Target, a toxin protein from Campylobacterales (possibly only one domain of it): MITYGKEKNELLKQSRGIGFEEIIAAIDAGKVLDVYDHPDQVNYSGQKIYVVEALEYVYLIPFICNEEGIFLKTIIPSRKAKKIYKGDTNV
Starting binder, a nanobody of 117 residues: QVQLQESGGGLVQAGGSLRLSCAASGSDIIFLYEGWYRQAPGKQRELVAVIIEEDTSYADSVKGRFTISRDNAKNTVYLQMDSLRPEDTAVYYCNAFYSRGGGVDYWGQGTQVTVSS

In silico complex, binder last:
């Protein structure tokens, strides 16, 4: 079960043109390129970050994994991640 | 041979300010995030601040006083430290993370910050 904050999703759609629906579709399609622990485990204990390819770009998706499933926190567009995982291919 | 080099440390009176810099050299490696850590005498190294793209986070003890930022053109990360307190005295370390290959953390050698009362 993958969930997210409804209000956060609307803000992301308005500000970034992408919402969690597109991220979830990409995850279901096997487009998770990597995953690692959030570097700030004091403020974000147990939080991890997906590296997700969606809409011809790469995003970092902080999330919490608990007994109820995965809760997505936000969507961070990442030029650095695109270069690391997809290479410098005519951006 | 990636190297991280801190600069900007020194002695300052309480209430003062310092700006630390961390420059990466020796490779075109792209870091997914960068951060600052510190280690005071007799204590374990602790996270001070981290930056992931436009997102920043801070230890509670420095929120509102310290600001992490990045200049992508100079490949340099900064830590602006304002309203310094004696308890901020520590060696400050720059950290950068490369996420491929299971993840590799790179560290600078550290720069001493001493805040006198």
């Amino acid at each position: 079960m993958i969930t997210y904050g409804k209000e956060k999703n609307e803000l992301l759609k308005q500000s970034r043109g992408i919402g969690f629906e597109e991220i979830i579709a990409a995850i279901d399609a096997g487009k998770v390129l990597d995953v690692y622990d959030h570097p700030d485990q004091v403020n974000y204990s147990g939080q991890k970050i997906y590296v997700v390819e969606a809409l011809e770009y790469v995003y970092l998706i902080p999330f919490i994994c608990n007994e109820e499933g995965i809760f997505l926190k936000t969507i961070i567009p990442s030029r650095k991640a695109k270069k690391i995982y997809k290479g410098d291919t005519n951006v | 041979q990636v190297q991280l080099q801190e600069s900007g440390g020194g002695l300052v009176q309480a209430g003062g300010s310092l700006r630390l810099s961390c420059a990466a050299s020796g490779s075109d490696i792209i870091f997914l995030y960068e951060g600052w850590y510190r280690q005071a005498p007799g204590k374990q190294r602790e996270l001070v601040a981290v930056i992931i793209e436009e997102d920043t986070s801070y230890a509670d003890s420095v929120k509102g006083r310290f600001t992490i930022s990045r200049d992508n053109a100079k490949n340099t990360v900064y830590l602006q430290m304002d309203s310094l307190r004696p308890e901020d005295t520590a060696v400050y370390y720059c950290n950068a993370f490369y996420s491929r290959g299971g993840g590799v953390d790179y560290w600078g050698q550290g720069t001493q910050v001493t805040v006198s009362s």

Nanobody residues are numbered straight along the chain shown, not by an antibody numbering scheme. Every structure and every ranking below is computed, not measured: the comparisons rest on a model's own judgement of the interface, and whether any of these designs really binds is unknown.

The modelled site on the toxin combines three kinds of surface. A strand offers D34, V35 and Y36, with L60 on another strand nearby. A helix presents K80, A81, K83, I84 and Y85, so greasy and positively charged side chains sit close together. Loops add P39, D40 and N43 on one side and I76 and S78 on another.

The starting nanobody meets this surface with all three of its variable loops. In CDR1, I30 lies against K80, K83 and I84, L32 reaches Y36, L60, A81 and I84, Y33 covers Y36 and P39, and E34 forms a salt bridge with K80. In CDR2, V50 and I52 rest on P39, E53 bonds to S78 and to the backbone of K80, and S57 bonds to D40. In CDR3, F97 and S99 contact Y36, S99 also bonds to Y85, and R100 bonds to the backbone of I84. Each step below starts from the parent sequence, the best-ranked design so far.

The first step makes one mutation in CDR2, Y58→F. It ranks about level with the parent sequence, which stays as it is. Y58 holds the toxin's N43 through a hydrogen bond from its own backbone, and F58 keeps that bond. The mutation removes only the side chain's hydroxyl, which suggests that this group contributes little here. S99 loses its contact with Y36 in the model, without visible cost.

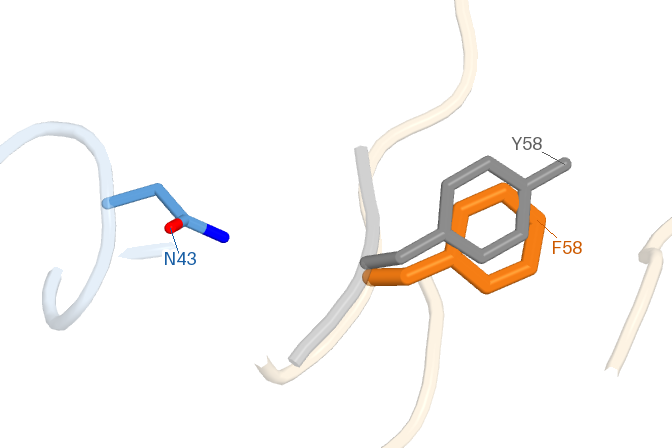
Close-up of Y58→F beside the toxin's N43, with the old side chain in gray, the new one in orange and the toxin's residues in blue. Here and below, any dashes link polar atoms that lie close in one sampled model; the description keeps to bonds found in a majority of the models.

The next step changes two neighbours in CDR3, Y98→L and S99→L. The pair underperforms the parent sequence in silico by a wide margin, and neither mutation is kept. In the parent, Y98 only grazes I84, while S99 sits on Y36 and hydrogen-bonds to Y85. The model finds no reliable placement for the variant, so its new contacts cannot be read. Leucine is larger than serine and has no polar group, and either difference could hurt at 99, but the step does not separate the two positions.

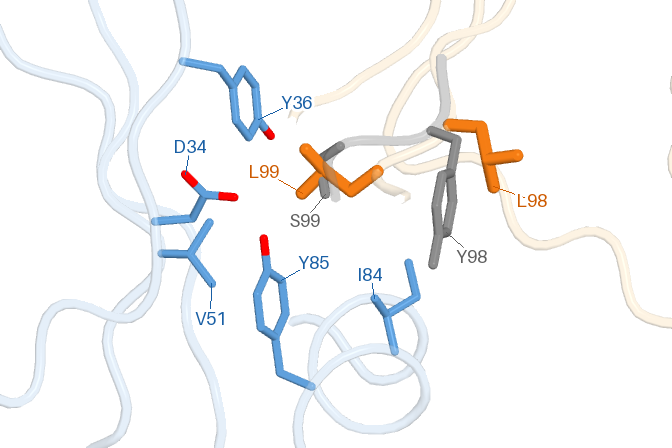
Close-up of Y98→L and S99→L, with D34, Y36, V51, I84 and Y85 of the toxin.

Here L32→V in CDR1 is paired with F97→M in CDR3. Computed binding goes down sharply, and the parent sequence is unchanged. L32 touches Y36, L60, A81 and I84, and F97 lies on Y36, so both residues belong to the greasy centre of the interface. The variant has no trustworthy modelled pose. Both replacements are still nonpolar, which hints that the shape of these side chains matters as well as their greasiness, though the blame cannot be divided between them.

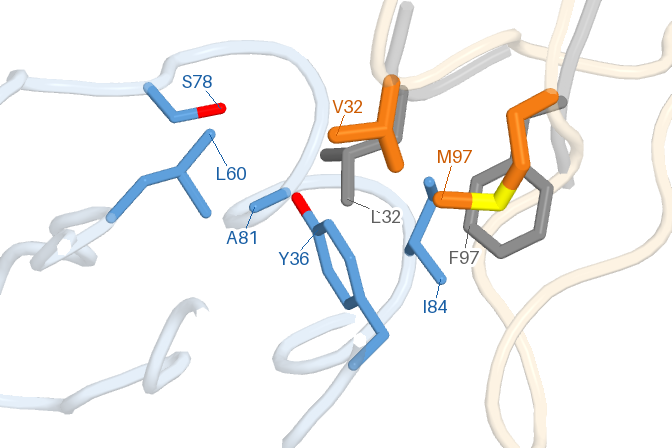
Close-up of L32→V and F97→M, with Y36, L60, S78, A81 and I84 of the toxin.

Three mutations come together in this step: Y33→M in CDR1, and Y58→N and A59→Q in CDR2. The variant ranks far worse than the parent sequence, and none of the three is carried forward. Y33 lays its ring against the toxin's Y36 and P39, Y58 makes its backbone bond to N43, and A59 has only a marginal contact with N43. The model gives no dependable arrangement after the changes. Losing the aromatic ring at 33 is one plausible cause, but the other two mutations are not ruled out.

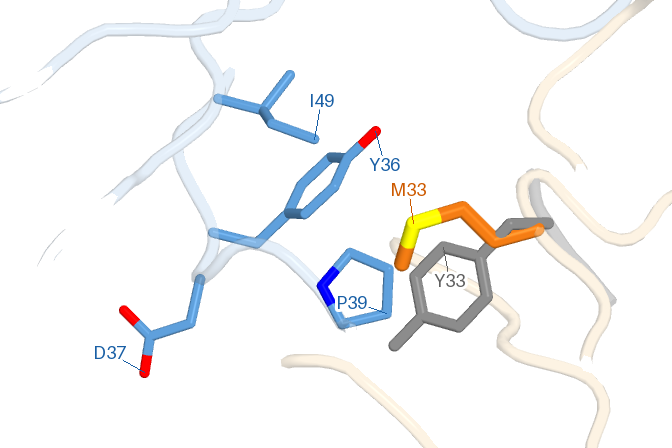
Close-up of Y33→M, with Y36, D37, P39 and I49 of the toxin.

This step combines I30→V in CDR1 with R100→S in CDR3. The modelled interface improves, and both mutations enter the parent sequence. V30 keeps all three of its predecessor's contacts, with K80, K83 and I84. R100 had bonded to the backbone of I84 and leaned on I84 and Y85, whereas S100 touches D34, I84 and Y85 only lightly. Around it, S99 gains a bond to D34 and trades its side-chain bond to Y85 for a backbone one, and the backbone of G101 also bonds to D34. The much smaller serine may let the loop settle closer to D34, but the two mutations were not tested apart. Some contacts go too: L32 leaves L60 and S99 leaves Y36.

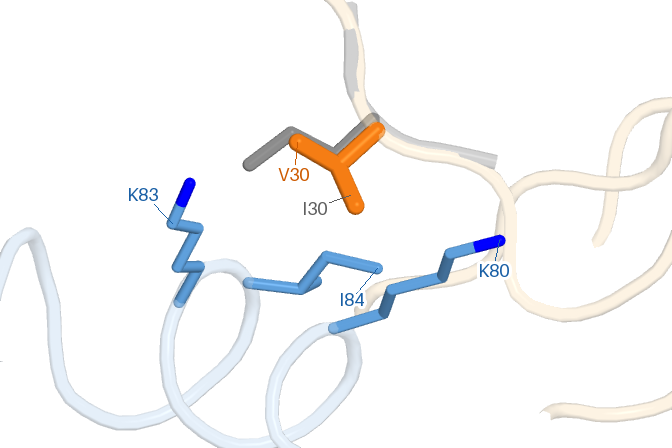
Close-up of I30→V, with K80, K83 and I84 of the toxin.

A single mutation follows in CDR3, S99→T. It ranks far worse, so serine stays in the parent sequence. T99 still bonds to D34 but loses the backbone bond to Y85, and two contacts elsewhere disappear, R70 with K80 and Y98 with I84. Threonine keeps serine's hydroxyl and adds a methyl group, so the likeliest reading is that the extra bulk is poorly tolerated at this spot.

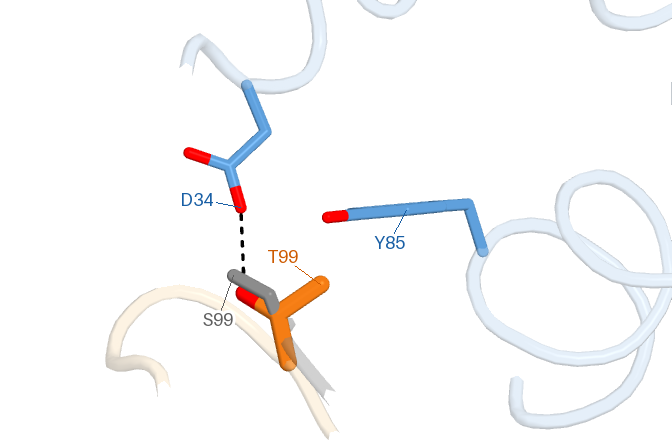
Close-up of S99→T, with D34 and Y85 of the toxin.

In CDR2, V50→L and E53→M are made together. Computed binding falls a long way, and the parent sequence keeps valine and glutamate. V50 rests on P39. E53 does more: it lies along I76, S78 and K80, and its side chain hydrogen-bonds to S78 and to the backbone of K80. The variant's pose is too uncertain to interpret. Methionine carries no charge and cannot replace glutamate's polar contacts, which probably matters next to a lysine, although the larger leucine at 50 may share the blame.

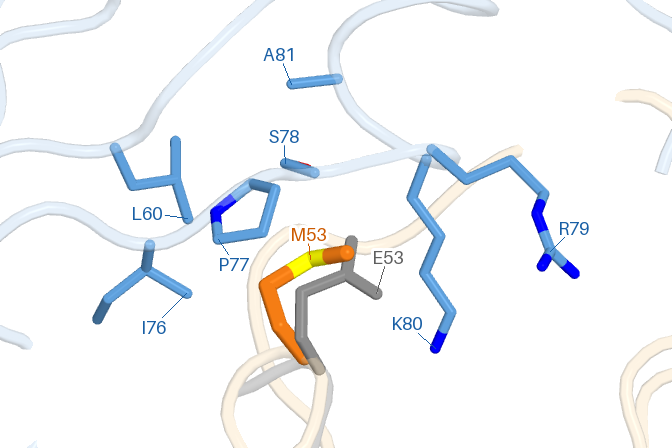
Close-up of E53→M, with L60, I76, P77, S78, R79, K80 and A81 of the toxin.

The following step brings D55→I and Y58→I in CDR2 together with S99→T in CDR3. The variant underperforms heavily in silico, and nothing is carried forward. I55 gains a firmer contact with I76, where D55 had only brushed R16 and I76. I58 loses the backbone bond to N43 and is left with a slight touch. T99 keeps both of serine's bonds, to D34 and Y85. Since S99→T already ranks far worse alone, it could account for the result by itself, and the effects of the two isoleucines stay unknown.

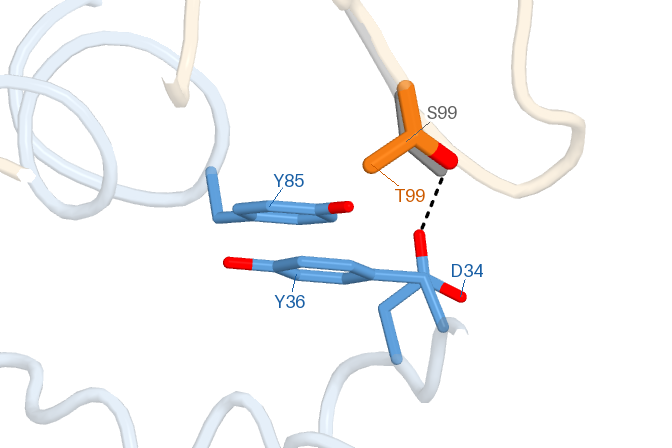
Close-up of S99→T in the triple mutant, with D34, Y36 and Y85 of the toxin.

Now L32→I in CDR1 joins two prolines in CDR2, E53→P and S57→P. The modelled interface deteriorates badly, and the parent sequence is retained. L32 sits among Y36, A81, I84 and Y85, E53 holds S78 and K80, and S57 bonds to D40. No reliable pose emerges for the variant. The prolines take away the polar side chains that serve E53 and S57, a likely handicap, but the mutations are not separated, and isoleucine's different shape at 32 may also count.

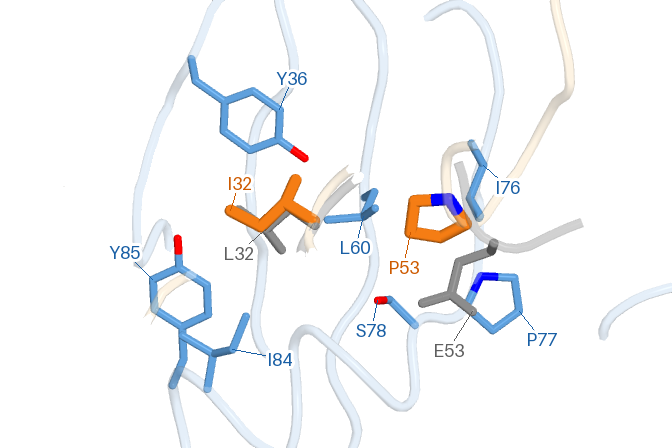
Close-up of L32→I and E53→P, the variant laid onto the earlier design's pose, with Y36, L60, I76, P77, S78, I84 and Y85 of the toxin.

Next come I29→S in CDR1 and I52→M in CDR2. The result is about level with the parent sequence, which does not change. Position 29 has no lasting contact with the toxin before or after. At 52, isoleucine lies on H38 and P39, while methionine turns to Y36, I49 and L60, and E53 loses its contact with K80. Methionine is also nonpolar, so it can plausibly exchange one greasy patch for another at no net cost.

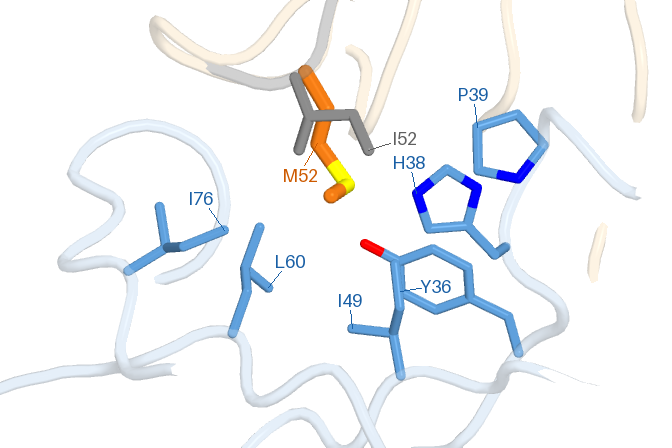
Close-up of I52→M, made together with I29→S, with Y36, H38, P39, I49, L60 and I76 of the toxin.

V30→R in CDR1 and F97→Y in CDR3 are tested as a pair. They rank far worse than the parent sequence and are dropped. R30 keeps K83 and I84 but gives up K80, while Y97 still lies on Y36. Contacts also vanish elsewhere: E53 and R70 each lose K80, and S57 no longer rests on D40. Arginine puts a positive charge beside two lysines, which probably repel it, though the added hydroxyl at 97 cannot be cleared.

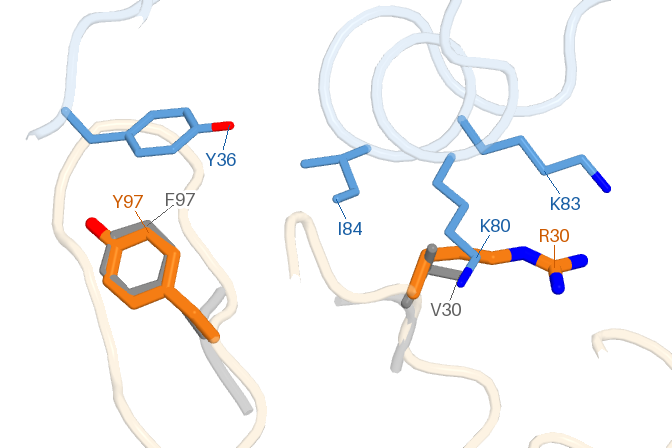
Close-up of V30→R and F97→Y, with Y36, K80, K83 and I84 of the toxin.

This step makes I52→M on its own. Again the computed ranking hardly moves, and isoleucine remains in the parent sequence. The side chain makes the same switch as before, from H38 and P39 to Y36, I49 and L60. With no second mutation to confuse matters, the model appears to accept either nonpolar side chain here.

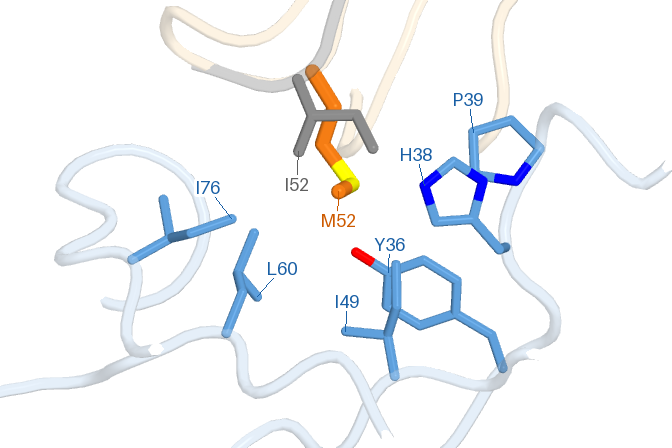
Close-up of I52→M as a single mutation, with Y36, H38, P39, I49, L60 and I76 of the toxin.

CDR1 is changed once more, with L32→M alone. Computed binding drops steeply, and leucine is kept. M32 touches exactly the residues that L32 does, Y36, A81, I84 and Y85, and the only listed loss is R70's contact with K80, at some remove in the framework. The contacts therefore do not explain the size of the fall. Methionine is unbranched and more flexible than leucine, so a poorer fit is possible.

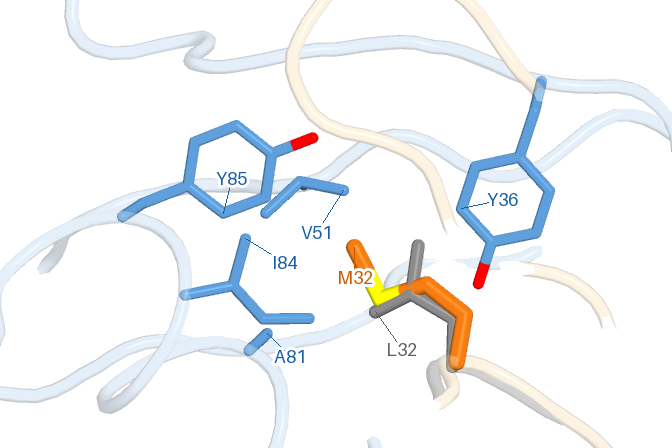
Close-up of L32→M, with Y36, V51, A81, I84 and Y85 of the toxin.

F31→H in CDR1 is combined with S57→T in CDR2. The pair ranks far worse, and the parent sequence stands. F31 makes only a faint contact with K80, whereas S57 bonds to D40 and rests on it. The model does not commit to a pose for the variant. Threonine retains a hydroxyl, so the chance of a bond to D40 is not obviously lost, and the contacts do not show which mutation is responsible.

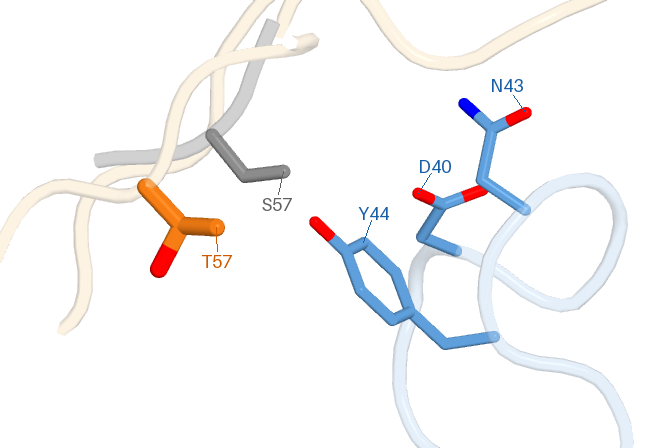
Close-up of S57→T, with D40, N43 and Y44 of the toxin.

At the tip of CDR3, Y98→R is made alone. It outperforms the parent sequence in silico and is carried forward. Tyrosine and arginine both lie against the toxin's I84, and no other contact is listed as changing. The gain is therefore not explained by the contacts. What the mutation certainly brings is a long, positively charged side chain in place of a neutral ring.

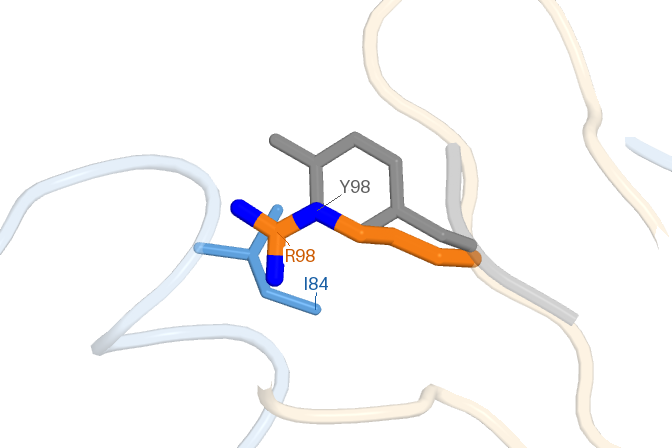
Close-up of Y98→R, with I84 of the toxin.

Another step joins I52→M in CDR2 with G101→N and G102→P in CDR3. The combination ranks better, and all three mutations are carried forward. M52 stays with H38 and P39 this time, N101 keeps the backbone bond to D34, and P102 has no steady contact. E54 now forms a salt bridge with R16 and lies on I76, and S99 rests on Y85. In exchange, S99 loses its bonds to D34 and Y85, and R70 leaves K80. The new pairing of opposite charges may help. I52→M made no difference alone in an earlier parent, so the gain may come from the CDR3 changes or from the combination.

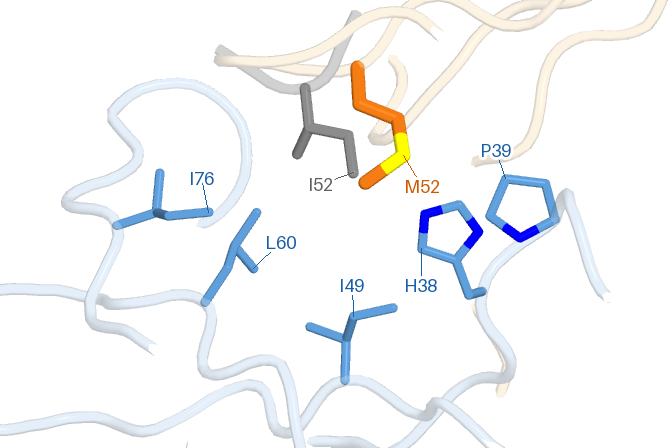
Close-up of I52→M, made together with G101→N and G102→P, with H38, P39, I49, L60 and I76 of the toxin.

Position 98 is revisited with R98→H. The variant ranks far worse, and arginine stays. H98 still touches I84, but E54 loses its salt bridge with R16, and M52 moves from H38 and P39 to I49. Histidine is shorter than arginine and mostly uncharged at neutral pH, so lost reach or lost charge may be behind the fall.

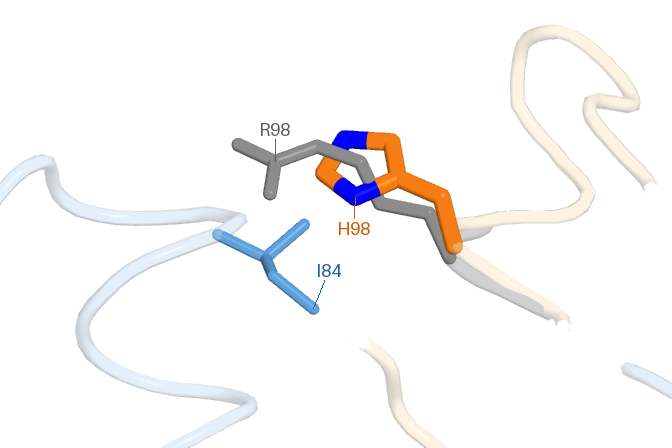
Close-up of R98→H, with I84 of the toxin.

The next three mutations are L32→G in CDR1, with V50→I and E54→R in CDR2. Computed binding goes down by a large amount, and none is kept. L32 contacts Y36, A81, I84 and Y85, V50 lies on P39, and E54 pairs with R16. The variant has no reliable modelled pose. Glycine removes the greasy side chain at 32 and arginine puts like charge opposite R16, both plausible harms that this step cannot weigh separately.

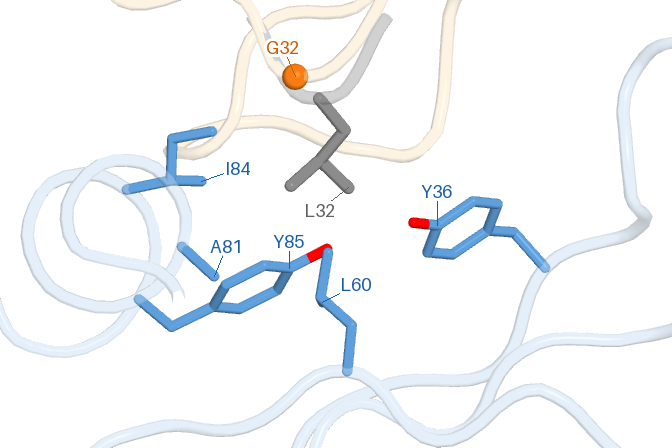
Close-up of L32→G, the variant laid onto the earlier design's pose, with Y36, L60, A81, I84 and Y85 of the toxin.

The best-ranked design is therefore the parent sequence carrying I30→V, I52→M, Y98→R, R100→S, G101→N and G102→P: QVQLQESGGGLVQAGGSLRLSCAASGSDIVFLYEGWYRQAPGKQRELVAVIMEEDTSYADSVKGRFTISRDNAKNTVYLQMDSLRPEDTAVYYCNAFRSSNPGVDYWGQGTQVTVSS

It ranks far better than the starting nanobody, and the model is confident of its predicted interface. S100 now bonds to D34 through its backbone and to the backbone of V35 through its side chain, and it also rests on Y36.

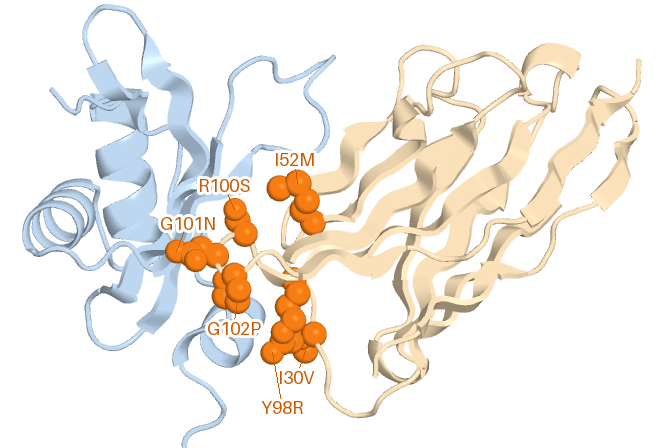
The whole modelled complex, with the toxin in pale blue, the nanobody in pale orange and the side chains that differ from the start as orange spheres.

For this target, the predictions favor a greasy centre flanked by well-placed charges. Position 32 is the most demanding: leucine sits among Y36, A81, I84 and Y85, and valine, isoleucine, methionine and glycine all rank far worse, methionine even alone. Position 30 wants a nonpolar side chain such as valine beside K80 and K83, and arginine looks like a poor choice, though it was tested only with F97→Y. Aromatic residues at 33 and 97 suit Y36, and the tested replacements are best avoided, with the caution that each came with other mutations. Position 52 accepts isoleucine or methionine.

Among the polar positions, glutamate at 53 serves S78 and K80, and glutamate at 54 can pair with R16. Losing either acid coincides with a large fall, but never in isolation. The same doubt covers valine at 50 and serine at 57, which are safest left alone. At 58 the tyrosine hydroxyl appears dispensable, since phenylalanine does as well.

In CDR3, position 99 favors small serine, and even one extra methyl group is costly. Position 98 favors arginine over both tyrosine and histidine, for reasons the contacts do not reveal. Serine at 100, asparagine at 101 and proline at 102 belong to combinations that rank better, so they are worth keeping together until each is tested alone.